The binder, an antibody Fv, covered a surface of the DUF2007 domain-containing protein from an Armatimonadota bacterium that consisted of a long, largely hydrophobic loop, the adjoining strands and the edge of a helix. All structures and binding effects described here were predicted computationally, and none was measured.

Target sequence: MDMRWYILGERERQRIGQFVAVAAAYDDMTATLVRDHLLQNGIDAAFPPVFTLYWSKPTRIWVHADDEAEALRLLEELRARWVSN

Starting heavy-chain and light-chain variable domains: VH: QVQLKESGPGLVAPSQSLSITCTVSGFSSSFYEDHWVRQPPGKGLEWLGVISFLGETDYNSALMSRLSINRDNSKSQVFLKLNSLQTDDTAIYYCARGYSDLPSYLEYWGQGTLVTVSA VL: DIQMTQSPASLSASVGETVTITCRASENINNYLAWYQHKQGKSPQLLVYNANNLAEGVPSRFSGSGSGTQFSLKINSLQPEDFGSYYCQHYDKAPYTFGGGTKLEIK

Computed backbone of the complex, before any changes:
């Protein structure tokens, strides 16, 4: 099963102010599913607004830096369920 | 209780600069986009610009040479600056906030502040 | 820039009537359109987002429809509190322009 998203490795987790990118997704539906998984588990999360400059790239999912470790744990759980099904 | 509140100068002379502060409180998330919108007397709503939670901006094409938007997350404030004021810049100025989802709409609005540009 | 053409500019109606306001985009904006109500002396209020989703707390007599370039806001069984101005706005790509507005007046 082709995964349309991935968890960002330590070197890839860009930081801007109090925010850190934790995942990337290749389409809007997948980005929404990944973000919603975090939200449903109490982690506030977003991906950037739609400006023309961002449509050609994978969408990055951002969390608050204080939530990074828990966000990564939840994403590992999501990835495990995604692959096994 | 969530709130946006604009604070502006009221009366400003032509050729001067306008500075308006939007103070935001009561939100449990920091993943919002902040917009500025104005309404000149007797006219409709005019979108001015946006600043994302990452600090990225975009502006109304007609005003972009005179307009800047900045944000200070530590103070929960968003700033509008409009240079080289003219009398047709007289308007009620609103800050508004949308959730930083793709795409976003303006769910929360401030009360508005009237700015009059007059000699 | 995407232009939003809203019609009619003004509309008179009686309490209990049903009215429809339309908005046309100059290019395809998918469903990235919102409707706002704006009463004199008040802040604008979101009514509809993503063309047809009712915002929280908005009465079910309001409904939005359309996609692509043609959009409508319908208000069934008008109430006294529904009189005021209405605006569409797109948010497909910046600048996020508003329609020219519709003033809904009591007949």
């Amino acid at each position: 099963m082709d995964m349309r998203w991935y968890i960002l490795g330590e070197r890839e987790r860009q930081r801007i102010g109090q925010f850190v990118a934790v995942a990337a997704a290749y389409d809007d539906m997948t980005a929404t599913l990944v973000r919603d998984h975090l939200l449903q588990n109490g982690i506030d999360a977003a991906f950037p607004p739609v400006f023309t400059l961002y449509w050609s790239k994978p969408t990055r999912i951002w969390v608050h830096a204080d939530d990074e470790a828990e966000a990564l744990r939840l994403l590992e759980e999501l990835r495990a369920r995604w692959v096994s099904n | 209780q969530v709130q946006l509140k604009e604070s502006g100068p009221g009366l400003v002379a032509p050729s001067q600069s306008l500075s308006i502060t939007c103070t935001v409180s009561g939100f449990s998330s920091s993943f919002y986009e902040d917009h500025w919108v104005r309404q000149p007397p007797g006219k409709g709503l005019e979108w001015l610009g946006v600043i994302s939670f990452l600090g990225e901006t975009d502006y109304n094409s007609a005003l972009m040479s005179r307009l800047s938007i900045n944000r200070d997350n530590s103070k929960s404030q968003v700033f509008l600056k409009l240079n080289s004021l003219q009398t047709d810049d007289t308007a009620i100025y609103y800050c508004a906030r949308g959730y930083s989802d793709l795409p976003s709409y303006l769910e929360y609005w401030g009360q508005g502040t009237l700015v009059t540009v007059s000699a | 820039d995407i232009q939003m053409t809203q019609s009619p500019a003004s509309l008179s109606a009686s309490v209990g009537e049903t009215v429809t306001i339309t908005c046309r985009a100059s290019e395809n904006i998918n469903n990235y359109l919102a409707w706002y109500q704006h009463k004199q002396g008040k802040s604008p209020q979101l009514l509809v987002y993503n063309a047809n989703n009712l915002a929280e707390g908005v009465p079910s007599r309001f409904s939005g429809s359309g996609s692509g370039t043609q959009f409508s806001l319908k208000i069934n069984s008008l109430q006294p509190e529904d009189f005021g101005s209405y605006y569409c706005q797109h948010y497909d790509k910046a600048p996020y322009t508003f329609g020219g507005g519709t003033k809904l007046e009591i007949k």

Residues are numbered sequentially along each chain, without an antibody numbering scheme. In the starting model, heavy-chain CDR-H1 and CDR-H2 lay across target F19, W62 and the loop from D44 to F51, CDR-H3 reached the helical R35, and light-chain CDR-L3 met F51. Each variant was compared with the parent sequence, meaning the best design up to that point.

## Heavy-chain P103Y

Under heavy-chain P103Y, the interface was predicted to become neither stronger nor weaker. The CDR-H3 proline had only grazed target V50, and the tyrosine found no stable partner. Heavy-chain L102 and light-chain Y32 both gained contact with target D28, the latter through a hydrogen bond, but without evident net benefit. The parent sequence was retained.

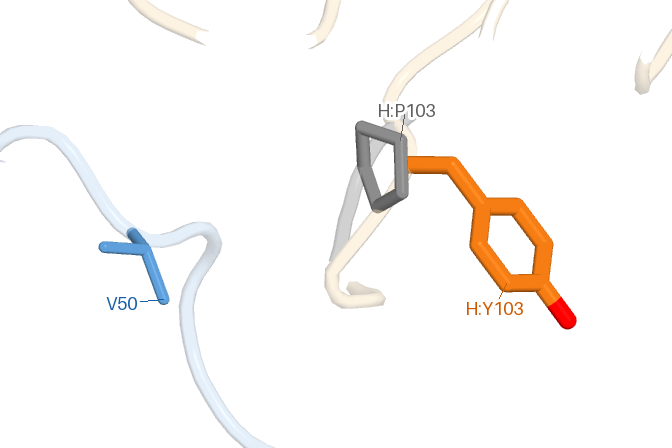
Heavy-chain P103Y near target V50, with the old side chain in gray, the new one in orange and target residues in blue, as in all close-ups. These views use one predicted model apiece and draw its polar contacts as dashes; the text counts only contacts that most of the models share.

## Light-chain A94G

Taken on its own, light-chain A94G appeared to favor binding in the model. Neither alanine nor glycine at this CDR-L3 position made lasting contact with the target, so the contacts did not explain the gain. Glycine permits backbone conformations that alanine resists, and may have let the loop settle more comfortably. This variant became the parent sequence.

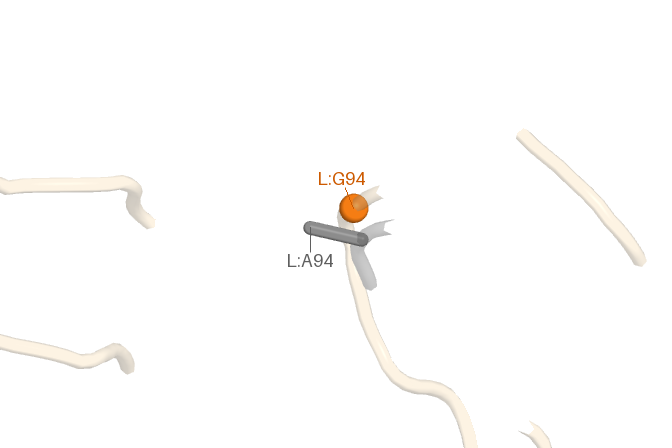
Light-chain A94G, with no target residue close enough to be drawn.

## Heavy-chain S30T

Modelling of heavy-chain S30T placed it about level with the parent sequence. The CDR-H1 serine had rested against target F19, whereas the threonine instead formed a backbone hydrogen bond to D44. Heavy-chain L54 and L102 also lost touch with target P48 and P49, respectively. The polar gain and packing losses may have cancelled, and the substitution was not kept.

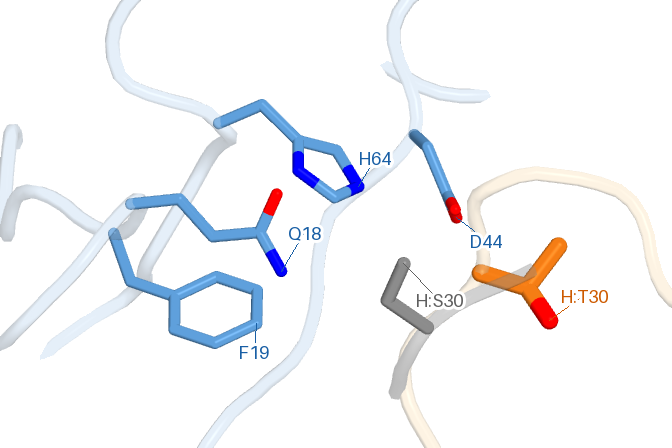
Heavy-chain S30T with target Q18, F19, D44 and H64.

## Heavy-chain Y99E

Heavy-chain Y99E was predicted to make the Fv a far looser binder. The CDR-H3 tyrosine had brushed target R35, D44 and A45, while the glutamate variant could not be placed on the target with confidence. Although R35 offered a possible partner, a carboxylate here would also lie near D44, and repulsion between the two acids was a plausible cause. The parent sequence stood.

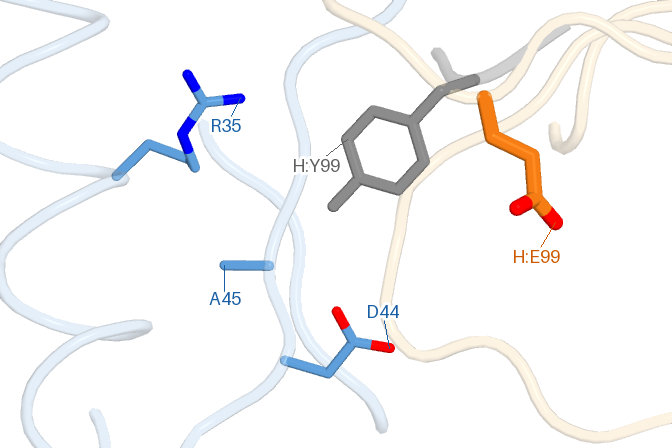
Heavy-chain Y99E laid onto the earlier design's pose, with target R35, D44 and A45.

## Heavy-chain F53M

For heavy-chain F53M, the computed verdict was greatly weakened binding. The CDR-H2 phenylalanine had nestled among target F19, A46, P48 and W62, and with methionine no reliable binding arrangement emerged. Methionine is hydrophobic but flexible, and probably could not replace the flat face that a ring presents to aromatic and proline neighbors. F53 was retained.

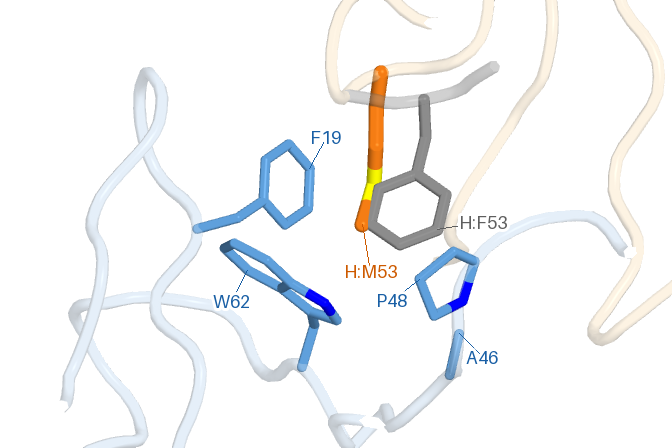
Heavy-chain F53M with target F19, A46, P48 and W62.

## Heavy-chain D58Y

Following heavy-chain D58Y, the Fv was expected to bind about as strongly as before. The CDR-H2 aspartate had touched target F51, but the tyrosine made no persistent contact, and heavy-chain S52 also lost its hold on F51. An aromatic ring near an aromatic target residue thus did not guarantee stacking. The substitution was set aside.

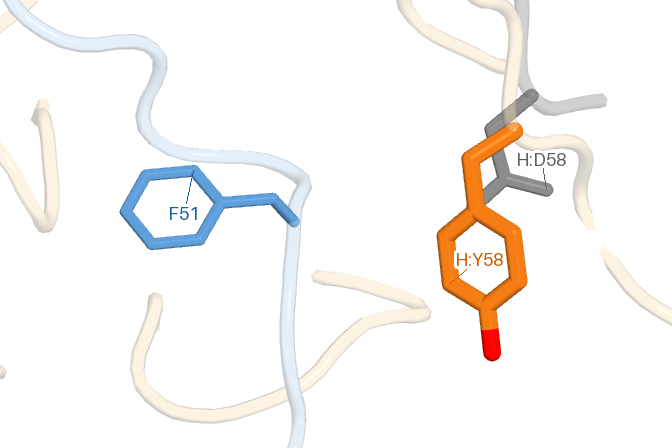
Heavy-chain D58Y beside target F51.

## Heavy-chain F53V

Under heavy-chain F53V, the predicted interface became much weaker. As with methionine, the phenylalanine's contacts with target F19, A46, P48 and W62 gave way to a complex too uncertain to interpret. The short, branched valine presumably could not span this patch. Together, the two replacements suggested that hydrophobicity was insufficient without the size and shape of the ring, and the parent sequence was unchanged.

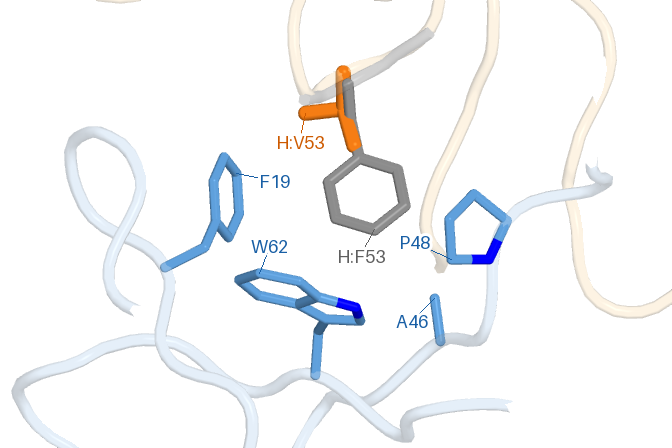
Heavy-chain F53V laid onto the earlier design's pose, with target F19, A46, P48 and W62.

## Heavy-chain D58S/Y99R

Taken together, the heavy-chain substitutions D58S/Y99R appeared to favor binding in the model. S58 preserved the aspartate's contact with target F51. Where Y99 had made only glancing contact, R99 formed a salt bridge with target D44 and a hydrogen bond to the A45 backbone, despite approaching the like charge of R35. Heavy-chain D101 gained contact with target A46 and F47, including a hydrogen bond to the F47 backbone. Heavy-chain L54 released target P48, and L102 released F47 and P49.

A favorable pairing with D44 would be consistent with the opposite result for glutamate at position 99. Neither substitution was tested alone, however, so the gain could be assigned only to the pair. Both entered the parent sequence.

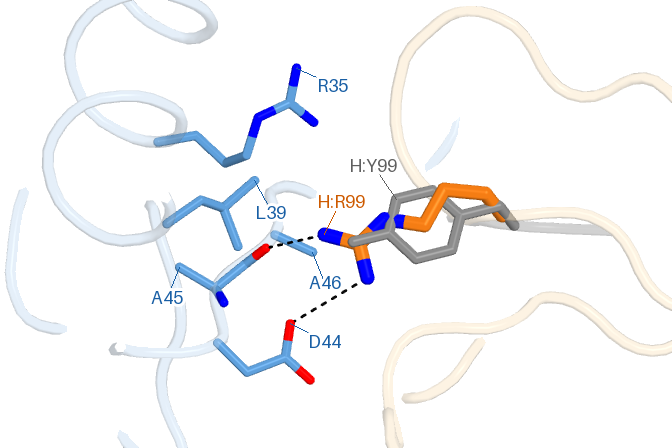
Heavy-chain Y99R with target R35, L39, D44, A45 and A46.

## Light-chain Y96R

Modelling of light-chain Y96R placed its binding below that of the parent sequence. The CDR-L3 tyrosine had both leaned against target F51 and hydrogen-bonded to its backbone. Arginine kept the contact but not the bond, and heavy-chain D101 lost its interactions with target F47. A flexible, charged side chain seemed less suited to this hydrophobic stretch than a ring bearing a fixed hydroxyl, and Y96 was kept.

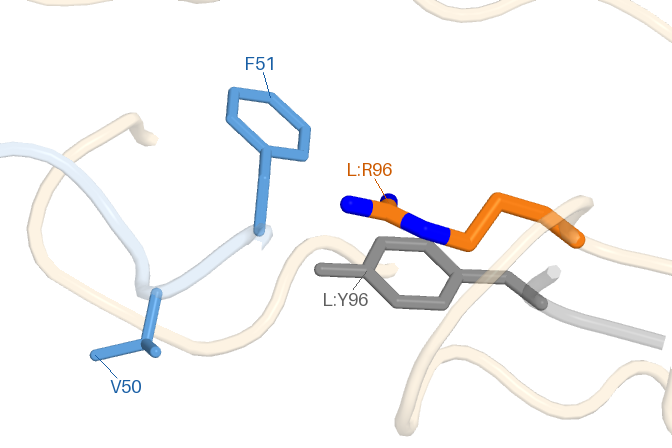
Light-chain Y96R with target V50 and F51.

## Heavy-chain L54I with light-chain Y96L

Heavy-chain L54I/light-chain Y96L was predicted to give a looser binder. In CDR-H2, I54 maintained the leucine's contacts with target I16 and W62 and added P48, whereas light-chain L96 lost both the packing and the hydrogen bond to F51. Heavy-chain E56 parted from target T52, and R99 lost its bonds to D44 and A45. Removal of the tyrosine was a plausible contributor, given the preceding variant, but the two effects could not be separated. Neither substitution was carried forward.

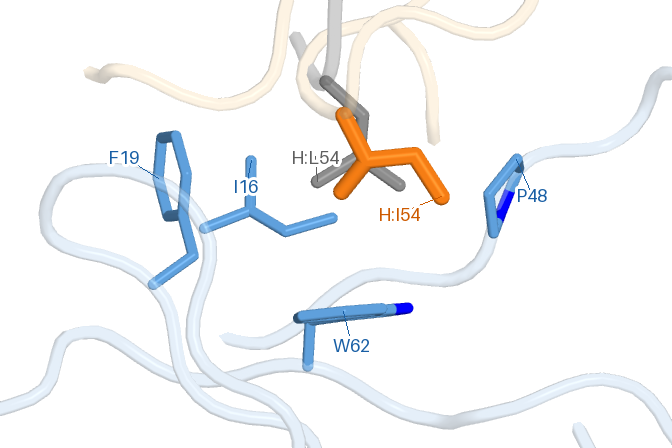
Heavy-chain L54I with target I16, F19, P48 and W62.

## Heavy-chain S30P

For heavy-chain S30P, the computed verdict was weakened binding. Proline touched target F19 as serine had, and heavy-chain L102 regained F47. However, heavy-chain F53 lost contact with target F47, and D101 lost both its contact with A46 and its hydrogen bond to the F47 backbone. Since threonine had been tolerated here, proline's constrained backbone may have shifted CDR-H1 and the neighboring loops. The serine remained.

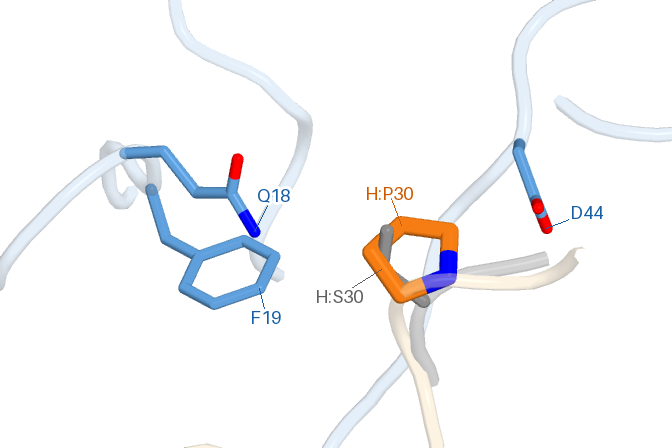
Heavy-chain S30P with target Q18, F19 and D44.

## Heavy-chain F31Y

Following heavy-chain F31Y, the Fv was expected to bind more weakly. The CDR-H1 phenylalanine had sat among target F19, D44, A45, A46, W62 and V63. Tyrosine kept most of these neighbors and added hydrogen bonds to the backbone of D44 and H64, but it lost W62, while heavy-chain F53 lost target F47. The new bonds apparently did not repay the cost of accommodating a hydroxyl in this snug site, and F31 was retained.

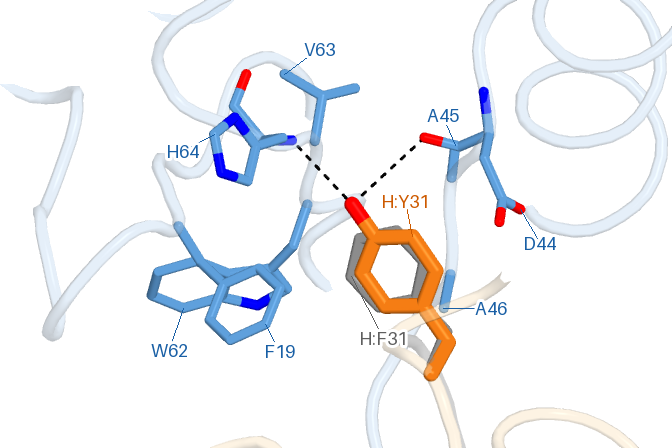
Heavy-chain F31Y with target F19, D44, A45, A46, W62, V63 and H64.

## Heavy-chain P103Y revisited

Under heavy-chain P103Y, now added to a parent sequence carrying light-chain A94G and heavy-chain D58S/Y99R, the interface was predicted to become stronger. The proline had no stable contact in this background, whereas the tyrosine settled against target V50. Neighboring heavy-chain L102 gained contact with target F47 and a backbone-to-backbone hydrogen bond with V50, although D101 gave up its contact with A46 and its bond to the F47 backbone.

The same substitution had earlier been neutral, which suggested that the intervening changes had positioned CDR-H3 to make use of it. This variant became the parent sequence.

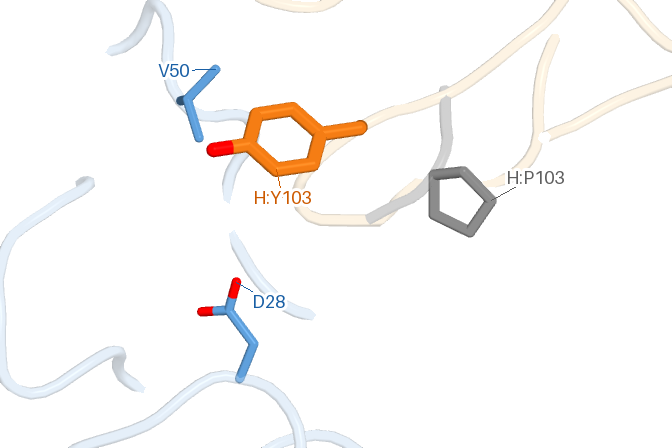
Heavy-chain P103Y with target D28 and V50, the old binder laid onto the new pose.

## Heavy-chain S52D

Taken on its own, heavy-chain S52D appeared to disfavor binding strongly in the model. The CDR-H2 serine had fitted against target P49 and F51, while the aspartate only skimmed P48 and P49. Heavy-chain E56 lost contact with target T52, L53 and Y54, although heavy-chain F31 gained H64. A carboxylate is costly to strip of water beside nonpolar residues, and it probably pushed this part of CDR-H2 away from the target loop. The substitution was rejected.

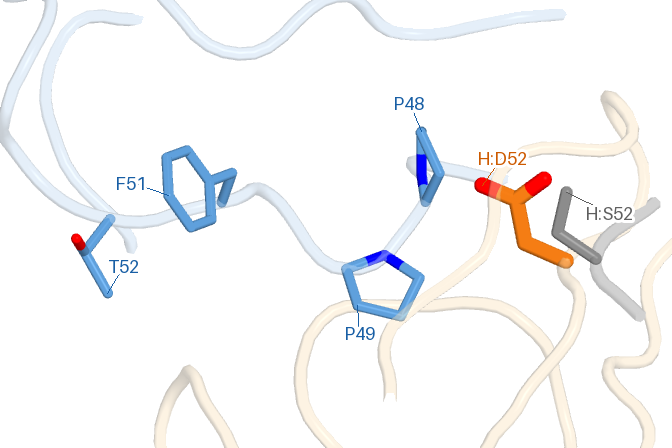
Heavy-chain S52D with target P48, P49, F51 and T52.

## Heavy-chain F31Q

Modelling of heavy-chain F31Q placed its binding far below that of the parent sequence. The phenylalanine had filled the site between target F19, W62, V63 and D44 to A46, and the glutamine variant yielded no dependable complex. Read alongside F31Y, this suggested that added polarity was unwelcome here, and much more so when the ring was also removed. The parent sequence was kept.

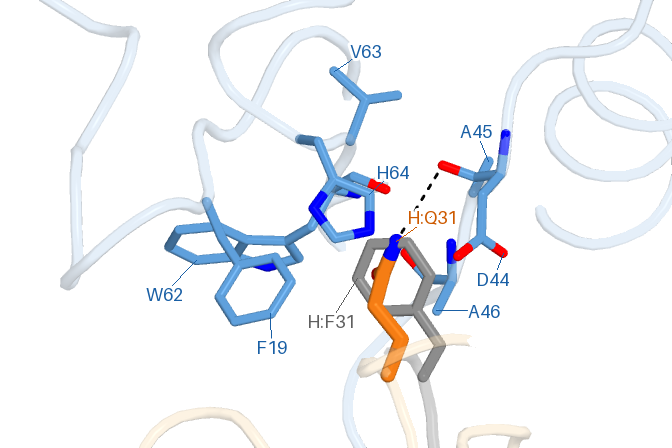
Heavy-chain F31Q with target F19, D44, A45, A46, W62, V63 and H64.

## The resulting design and the target's preferences

The best design combined light-chain A94G with heavy-chain D58S/Y99R/P103Y. It was predicted to bind far better than the starting Fv, and its interface was modelled with confidence.

Final sequences: VH: QVQLKESGPGLVAPSQSLSITCTVSGFSSSFYEDHWVRQPPGKGLEWLGVISFLGETSYNSALMSRLSINRDNSKSQVFLKLNSLQTDDTAIYYCARGRSDLYSYLEYWGQGTLVTVSA VL: DIQMTQSPASLSASVGETVTITCRASENINNYLAWYQHKQGKSPQLLVYNANNLAEGVPSRFSGSGSGTQFSLKINSLQPEDFGSYYCQHYDKGPYTFGGGTKLEIK

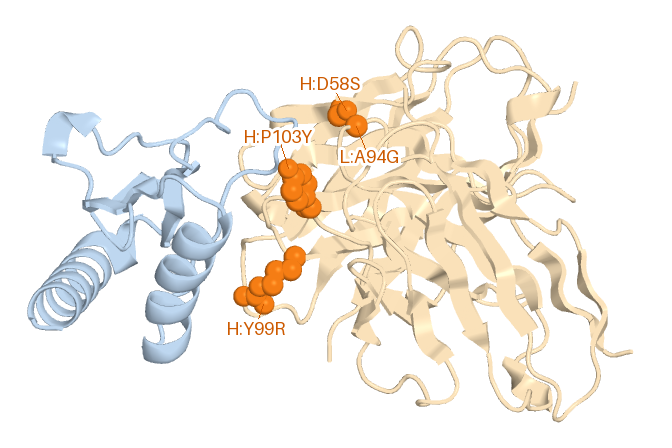
The whole final complex, with the target in pale blue, the binder in pale orange and the side chains that differ from the start as orange spheres.

The predictions favored an interface anchored by phenylalanines at heavy-chain positions 31 and 53, both against the target surface around F19, A46 and W62. Along the target loop from P49 to F51, they favored a small, uncharged serine at heavy-chain 52 and tyrosine at light-chain 96, together with tyrosine at heavy-chain 103 once the other retained substitutions were present. Glycine was preferred to alanine at light-chain 94, without direct contact. At the charged edge, the favored design paired heavy-chain R99 with target D44 and heavy-chain D101 with target R35, although the arginine was assessed only alongside serine at heavy-chain 58.

The predictions argued against acidic side chains at heavy-chain 52 and 99, proline at heavy-chain 30, polar groups at heavy-chain 31, and loss of the ring at heavy-chain 31, heavy-chain 53 or light-chain 96. Overall, they favored well-fitted aromatic rings over the target's hydrophobic surface, with complementary charges at its margin.